# Side-chain substitutions in a nanobody against HypA

The target is a protein annotated as hydrogenase expression protein HypA, from a Saprospirales bacterium. The sequence used here may be one domain of it.

Target sequence: MTAREFIQNLPSRVAPEAISGKNASFSFDLSGDDGGQFAVMVKDDKVEVVEGKPANADCEVRGNATDFMKVIRGELNPMMALFTGKIKVSNQKALMEYAKVFGLSK

The site is mostly helical and rich in nonpolar side chains, with polar residues on a nearby strand and loops. The binder is a nanobody, a single antibody domain with three variable loops (CDR1, CDR2 and CDR3) on a conserved framework.

Starting nanobody: QVQLQESGGGLVQAGGSLRLSCAASGTTFIFDHMGWYRQAPGKERELVAGIVSGRTKIYADSVKSRFTISRDNAKNTVYLQMNSLKPEDTAVYYCAAAWDSEPFLIYWGQGTQVTVSS

In silico complex, binder last:
Amino acid sequence: MTAREFIQNLPSRVAPEAISGKNASFSFDLSGDDGGQFAVMVKDDKVEVVEGKPANADCEVRGNATDFMKVIRGELNPMMALFTGKIKVSNQKALMEYAKVFGLSK
Amino acid sequence: QVQLQESGGGLVQAGGSLRLSCAASGTTFIFDHMGWYRQAPGKERELVAGIVSGRTKIYADSVKSRFTISRDNAKNTVYLQMNSLKPEDTAVYYCAAAWDSEPFLIYWGQGTQVTVSS
């Protein structure tokens, strides 16, 4: 499964109760062949994904698509990825609230 | 509240040495990751050295063999010994710490200036 496929499938993978009452927007900028730029909006108990770079996301997540998928697969510890700079986050408090929703932690 | 306090920065001539210290307060738990970042003007903050997963030391290529990271768990303190300093090491140095149990939360110090003159 590619990073692109994983992100684009988030709307079908996230249970509404996991995001009940939550409202946030994220941009993912994933470099490499199977990556891309995505806007992920959490609103109205739903996750929506749109390809492209949003102007005003609450949090930007940047990294290599391969490293991102290693985190998703449990092959790379998410805090090690963040601490070593393999994954960069513009708003760590915002992402911390949604880390499980996005599959970046357990 | 967890707080990180750096010390040991300053002005030094090229070829000289400095030792940075970072003391953590507001917790008795040992961090899973501790280390040092630096940020020069106009550049992104970069990892310089870290102790990750409690014991594994990592270094940026630009500082290997010149810098040594260590920690004292009893004092909840991490150190960076910087030898053979070069003008390109000039930056604000930030202490960073994290637990695996708090995903995506890095605690940062306020930073300490290191200036290496030629």

Residues are numbered sequentially along each chain, without an antibody numbering scheme. All structures and binding changes here are computed, and none is measured in the lab. Each variant makes one substitution in the template, the best design so far, and is compared with it.

## Variant 1: M34I

The binder's M34, in CDR1, only grazes target F83. Is the M34I variant predicted to bind worse than the template?

Result: No, it is about equivalent, and the template stays. Isoleucine grazes F83 too. In CDR3, F104 picks up target M96 and loses target L104, while P103 and L105 lose their packing. Exchanging similarly sized nonpolar residues probably matters little at such a marginal contact.

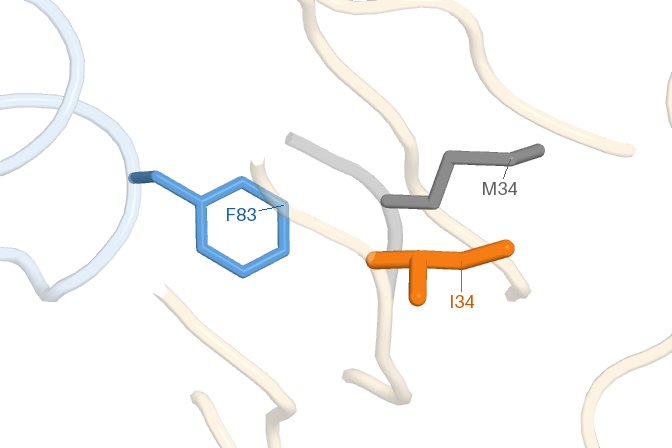
M34I beside target F83, with the old side chain gray, the new one orange and target residues blue, as in all the close-ups. The close-ups each come from a single predicted structure, whose polar contacts are dashed; the text counts only contacts that most of the models share.

## Variant 2: A98W

The binder's A98, in CDR3, lies just within reach of target M79 and F83. In the prediction, does the A98W variant hold onto the target as well as before?

Result: No, it holds on far less well and is set aside. The model finds no reliable binding arrangement, so new contacts cannot be read. Tryptophan may need much more room than the alanine leaves.

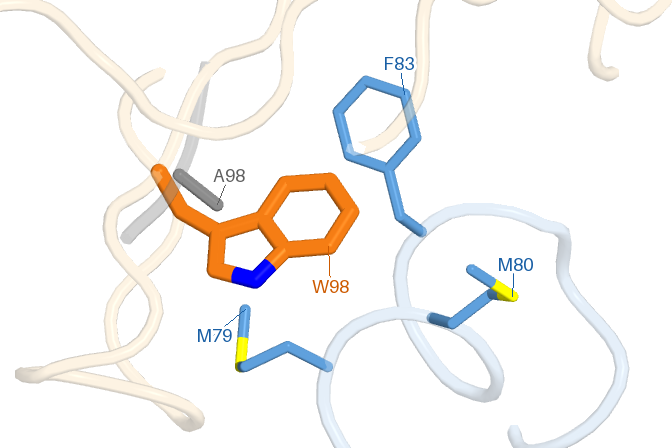
A98W laid onto the template's pose, with target M79, M80 and F83.

## Variant 3: H33W

The binder's H33, in CDR1, rests against the ring of target F83. Does H33W weaken or strengthen predicted binding?

Result: It weakens it greatly, and the template stays. The variant cannot be placed on the target with confidence. Tryptophan offers a broad aromatic face, but its fused rings may be the wrong shape for this spot.

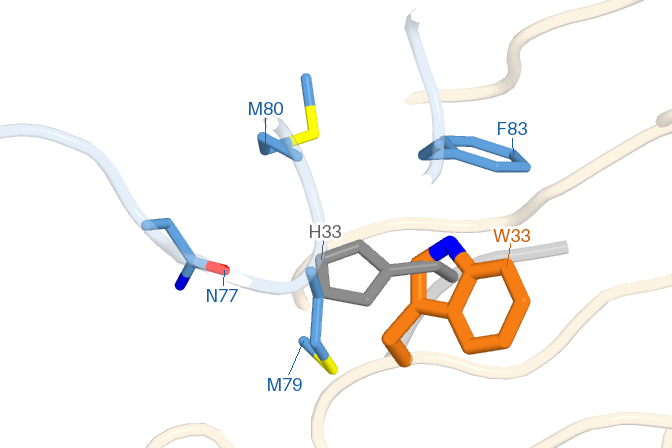
H33W with target N77, M79, M80 and F83.

## Variant 4: A97E

The binder's A97, at the base of CDR3, makes only glancing contact with target F83. Would you expect A97E to help the binder engage the target?

Result: No, it is predicted to hinder engagement and is dropped. No trustworthy complex emerges. A larger, charged side chain may be hard to accommodate here and could disturb the base of the loop.

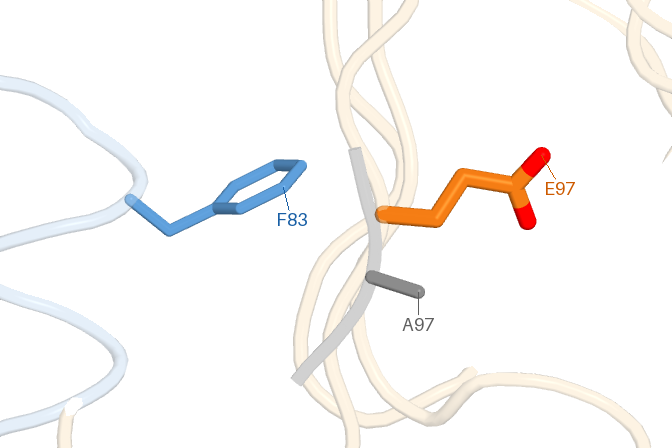
A97E beside target F83.

## Variant 5: H33R

Arginine replaces the binder's H33, whose ring lies against target F83. Good or bad for predicted binding: H33R?

Result: Very bad, so the template is unchanged. The bound position becomes uncertain. A flexible, positively charged chain is plausibly a poor substitute for a ring next to nonpolar target residues.

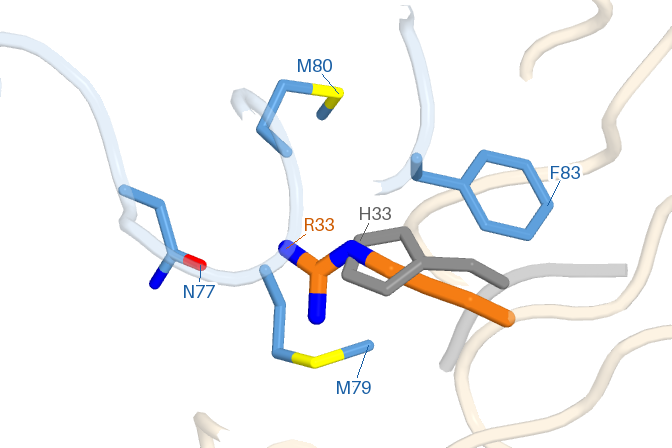
H33R with target N77, M79, M80 and F83.

## Variant 6: H33F

Phenylalanine puts a purely nonpolar ring where the binder's H33 meets target F83. Is the H33F variant predicted to bind worse than the template?

Result: Yes, far worse, and it is discarded. There is no dependable pose to inspect. A ring alone is evidently insufficient, and losing histidine's polar atoms may matter, although its modelled contact with F83 does not show why.

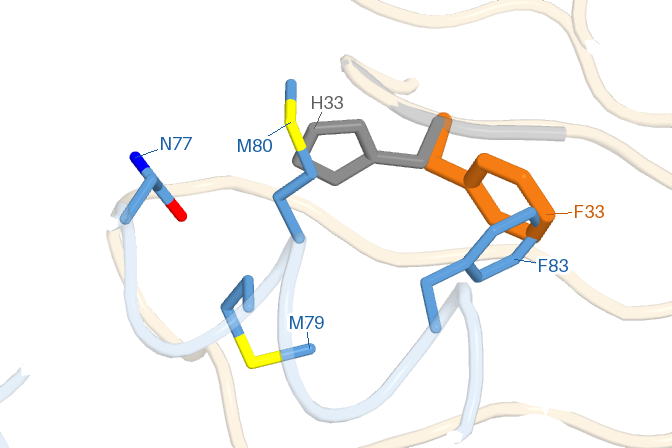
H33F laid onto the template's pose, with target N77, M79, M80 and F83.

## Variant 7: L105E

The binder's L105, in CDR3, leans on target M96. Is the L105E variant expected to hold on as well as before?

Result: Yes, about as well, though it does not replace the template. Glutamate only brushes target M79, Q92 and K93. The binder's I106 loses its packing on target F83 and its backbone hydrogen bond to target Q92, and P103 leaves target S105. Meanwhile, binder I58 gains target T84 and binder F104 gains target M96, which may offset the losses.

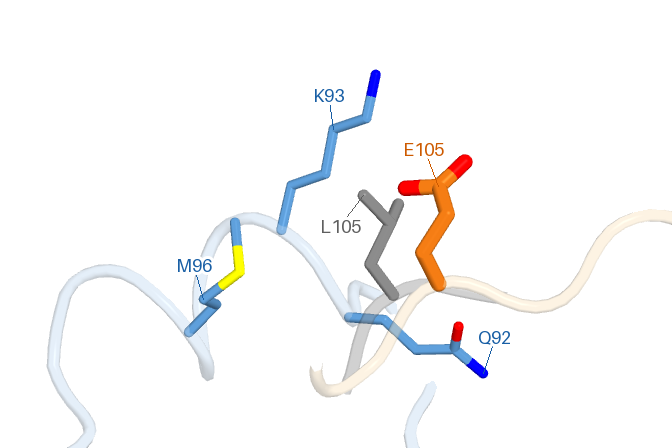
L105E with target Q92, K93 and M96.

## Variant 8: P103Y

The binder's P103, in CDR3, sits against S105 in a target loop. Does P103Y weaken or strengthen modelled binding?

Result: Neither; it is steady, and the template stays. Tyrosine keeps the contact with target S105. Binder H33 gains target M79, binder I58 gains target T84, and F104 takes over from L105 against target M96. Position 103 probably lies at an open edge, where extra bulk fits but earns little.

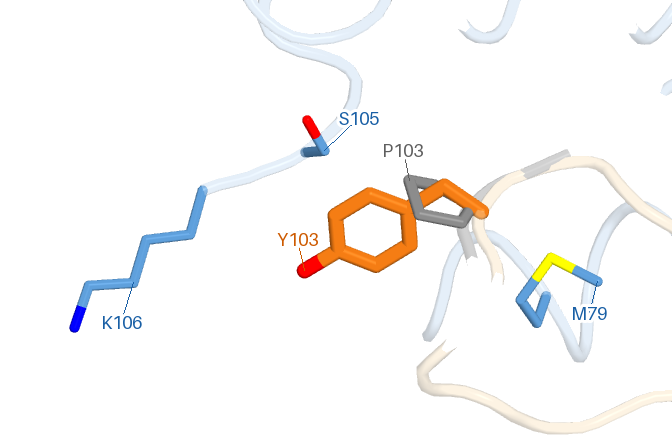
P103Y with target M79, S105 and K106.

## Variant 9: S53N

The binder's S53, in CDR2, makes faint contact with target M80. Would you expect S53N to help engagement?

Result: No, predicted engagement seems unaffected, and serine is retained. Asparagine is just as loosely in touch with M80, and binder P103 slips off target S105. The amide finds no hydrogen-bond partner on the target, which may explain the lack of gain.

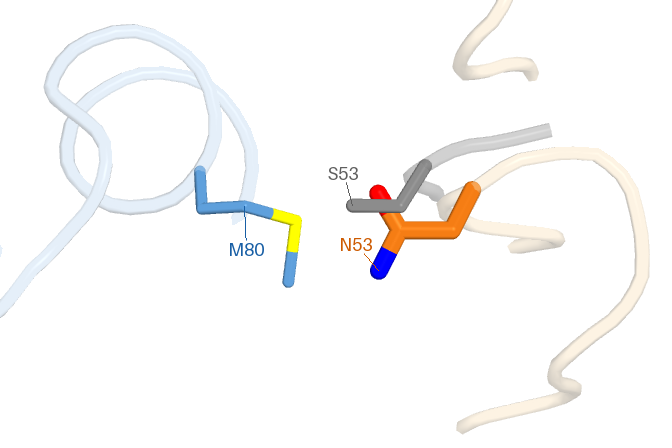
S53N beside target M80.

## Variant 10: P103A

Alanine removes the ring of the binder's P103, which contacts target S105. Good or bad for computed binding: P103A?

Result: Neither good nor bad, so the template stands. Alanine merely skims target M79, M96 and S105. In the framework, I58 gains target T84, while E44 loses its salt bridge to target K88. Since both tyrosine and alanine are tolerated, proline's rigidity appears dispensable.

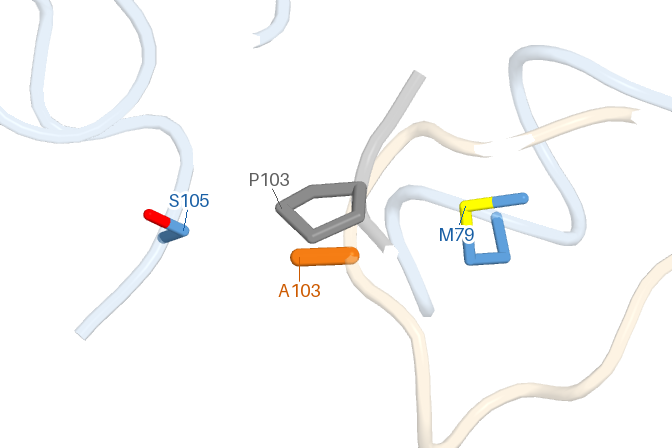
P103A with target M79 and S105.

## Variant 11: M34Y

Tyrosine replaces the binder's M34, which is scarcely in contact with target F83. Is the M34Y variant predicted to bind worse than the template?

Result: Yes, it is worse and is not kept. The model cannot settle on a complex. This position usually points into a nanobody's core, so a bulky ring may disturb the support for CDR1 where isoleucine does not.

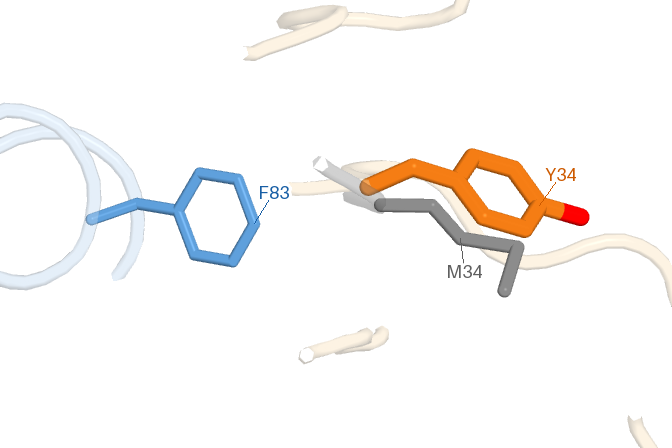
M34Y beside target F83.

## Variant 12: L105D

Aspartate takes the place of the binder's L105, which packs against target M96. In the model, does the L105D variant hold on as well as before?

Result: No, it holds on less well, and leucine stays. Its placement is unreliable. Charge alone cannot be the explanation, because glutamate is tolerated. Aspartate holds its charge closer to the backbone, where it may be harder to keep in water or may alter the loop's shape.

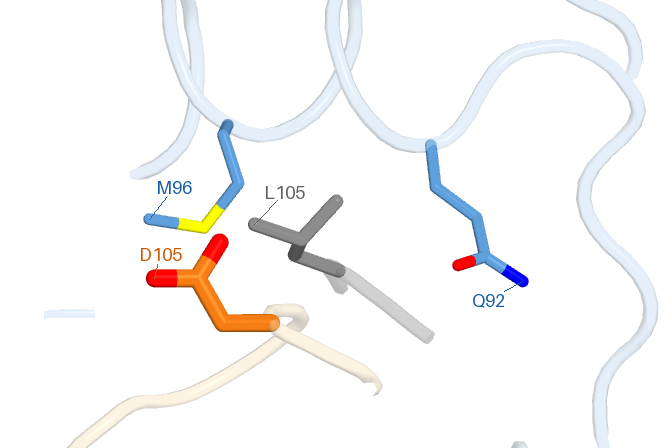
L105D with target Q92 and M96.

## Variant 13: F104M

The binder's F104, in CDR3, nestles into a pocket formed by target P78, L82, L95, A99 and L104. Does F104M weaken or strengthen predicted binding?

Result: It weakens it, and the template is retained. No convincing bound arrangement is found. Methionine is also nonpolar, so the pocket probably favors the broad, rigid shape of a ring over a flexible chain.

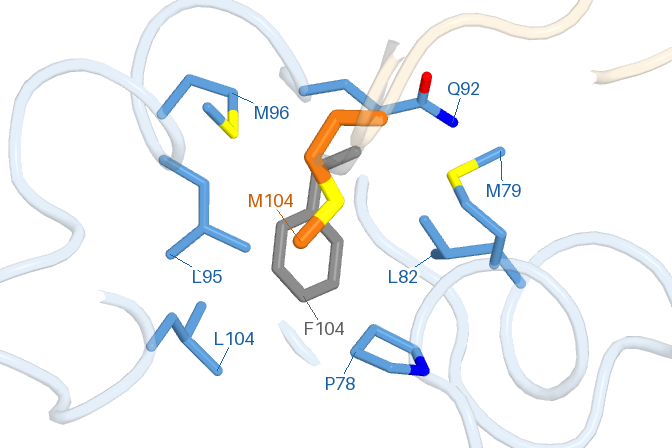
F104M with target P78, M79, L82, Q92, L95, M96 and L104.

## Variant 14: I106T

The binder's I106, in CDR3, presses against target L82 and F83, and its backbone hydrogen-bonds to target Q92. Would you expect I106T to help engagement?

Result: No, it is predicted to hinder it severely and is dropped. The resulting pose is too uncertain to interpret. Threonine keeps isoleucine's branching but is shorter and carries a hydroxyl, so it likely covers this oily patch poorly.

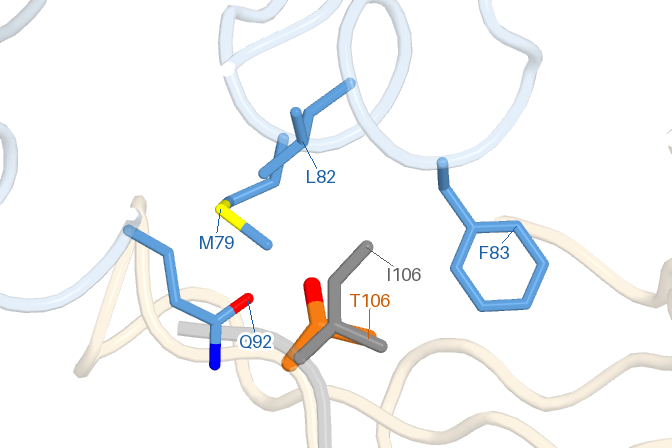
I106T laid onto the template's pose, with target M79, L82, F83 and Q92.

## Variant 15: H33Y

Tyrosine replaces the binder's H33, the CDR1 residue lying against target F83. Good or bad for predicted binding: H33Y?

Result: Good, and this variant becomes the template. Y33 packs against target M79 and M80 as well as F83, and it hydrogen-bonds to target N77 and the backbone of M80. The gain comes despite losing the salt bridge from binder E44 to target K88 and the contact of binder P103 with target S105.

Phenylalanine differs from tyrosine only by the hydroxyl, yet fares far worse. The likely lesson is that the ring covers nonpolar surface while its polar tip secures it through hydrogen bonds.

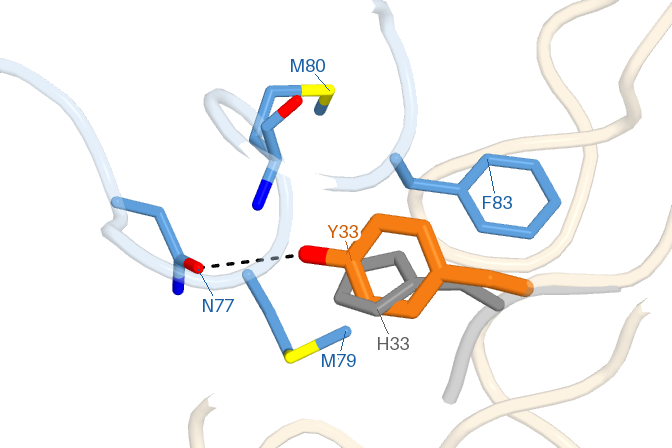
H33Y with target N77, M79, M80 and F83.

## Variant 16: F104N

In the H33Y template, the binder's F104 contacts target P78, L82, L95, M96, A99 and L104. Is the F104N variant predicted to bind worse than this template?

Result: Yes, it is worse and is set aside. Asparagine still meets target L82, L95 and M96, but no longer packs against P78, A99 or L104. It probably leaves the pocket partly empty while placing a polar amide among nonpolar side chains.

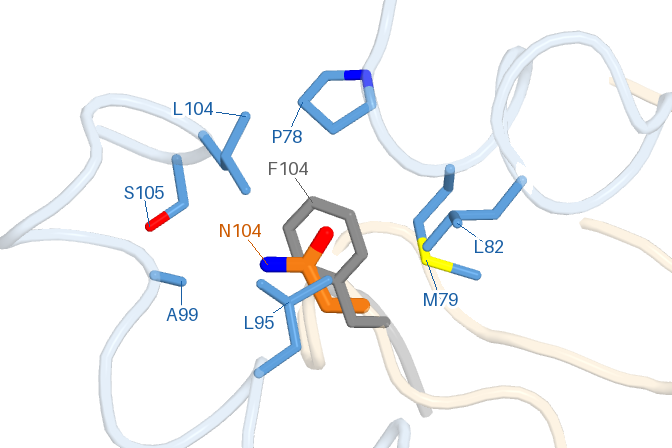
F104N with target P78, M79, L82, L95, A99, L104 and S105.

## Variant 17: M34I

With Y33 now next to it, the binder's M34 still only grazes target F83. Is the M34I variant expected to hold on as well as this template?

Result: Yes, just about as well, and methionine stays. Isoleucine makes the same slight contact, and the rest of the interface is unchanged. Similar outcomes in both backgrounds suggest that these side chains are interchangeable here.

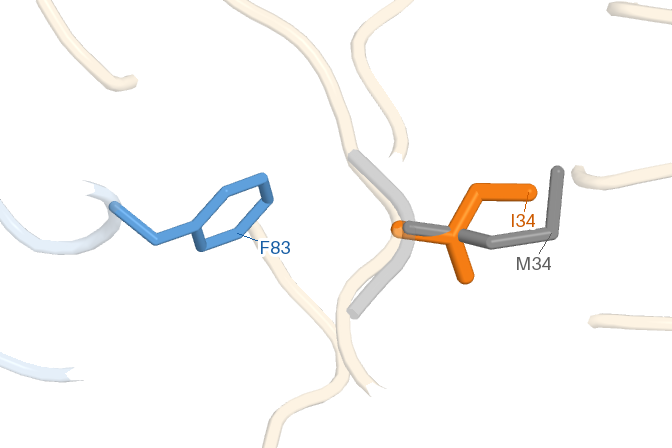
M34I in the H33Y template, beside target F83.

## Variant 18: F104Y

Tyrosine adds a hydroxyl to the binder's F104, which sits among target P78, L82, L95, M96, A99 and L104. Does F104Y weaken or strengthen predicted binding?

Result: It strengthens it, and H33Y+F104Y becomes the template. The ring keeps its pocket contacts apart from target M96, and Y104 forms a hydrogen bond to the backbone of target L104. Binder P103 also regains target S105. The hydroxyl probably pays its way because it reaches a polar partner while the ring still fills the pocket.

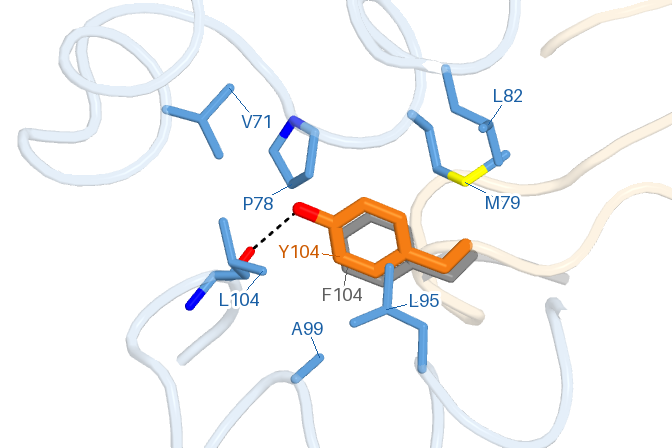
F104Y with target V71, P78, M79, L82, L95, A99 and L104.

## Variant 19: Y104G

The binder's Y104 packs against target P78, L82, L95, A99 and L104 and hydrogen-bonds to the backbone of L104. Would you expect Y104G to help engagement?

Result: No, it is predicted to hinder it greatly, and tyrosine stays. Glycine has only glancing contact with target M79, L82, Q92 and M96. Binder P103 shifts from target S105 to M96, binder L105 loses M96, and binder W108 loses a hydrogen bond to target Q92. Removing the side chain presumably empties the pocket and loosens the surrounding loop.

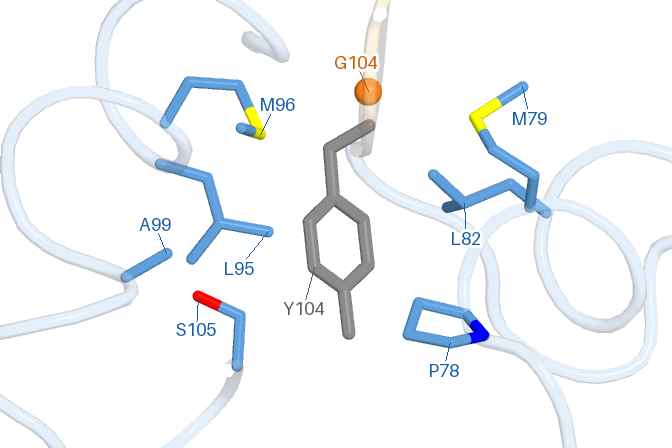
Y104G with target P78, M79, L82, L95, M96, A99 and S105.

## The final design

The best design is H33Y+F104Y. It is predicted to bind far better than the starting nanobody, although confidence in its modelled interface is only moderate.

Final nanobody: QVQLQESGGGLVQAGGSLRLSCAASGTTFIFDYMGWYRQAPGKERELVAGIVSGRTKIYADSVKSRFTISRDNAKNTVYLQMNSLKPEDTAVYYCAAAWDSEPYLIYWGQGTQVTVSS

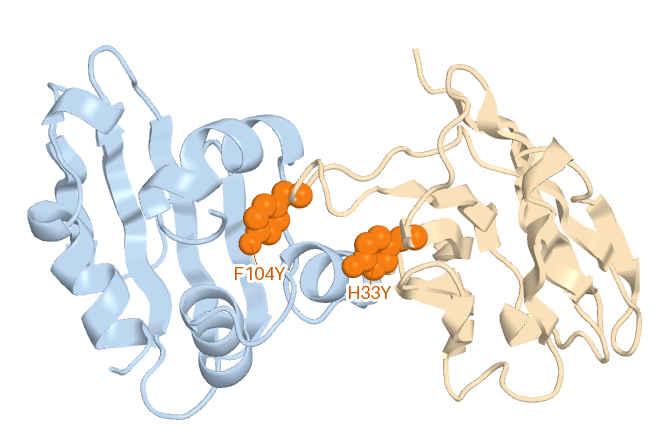
The final complex, with the target pale blue, the binder pale orange and the side chains that differ from the start shown as orange spheres.

## What this target wants from a binder

The predictions favor covering the target's nonpolar helical surface with rings that also reach a hydrogen-bond partner. Binder position 33 does best with tyrosine, which spans target M79, M80 and F83 and bonds to N77 and the M80 backbone. Position 104 also does best with tyrosine, filling the pocket of target P78, L82, L95, A99 and L104 and bonding to the L104 backbone. Position 106 appears to need a substantial nonpolar side chain, such as isoleucine, against target L82 and F83.

In the final model, binder Y37, L47 and V52 also surround target F83. Binder D100 hydrogen-bonds to target N77, W108 does so to target Q92, and E44 forms a salt bridge with target R62. None of these binder positions is varied, so their individual worth is unknown.

The predictions leave room for alanine or tyrosine at binder position 103, asparagine at 53, isoleucine at 34 and glutamate at 105, though none brings a gain. They argue against tryptophan, arginine or phenylalanine at 33, methionine, asparagine or glycine at 104, threonine at 106 and aspartate at 105. They also disfavor tyrosine at 34, glutamate at 97 and tryptophan at 98, a reminder that a residue with little target contact may still have no room to grow.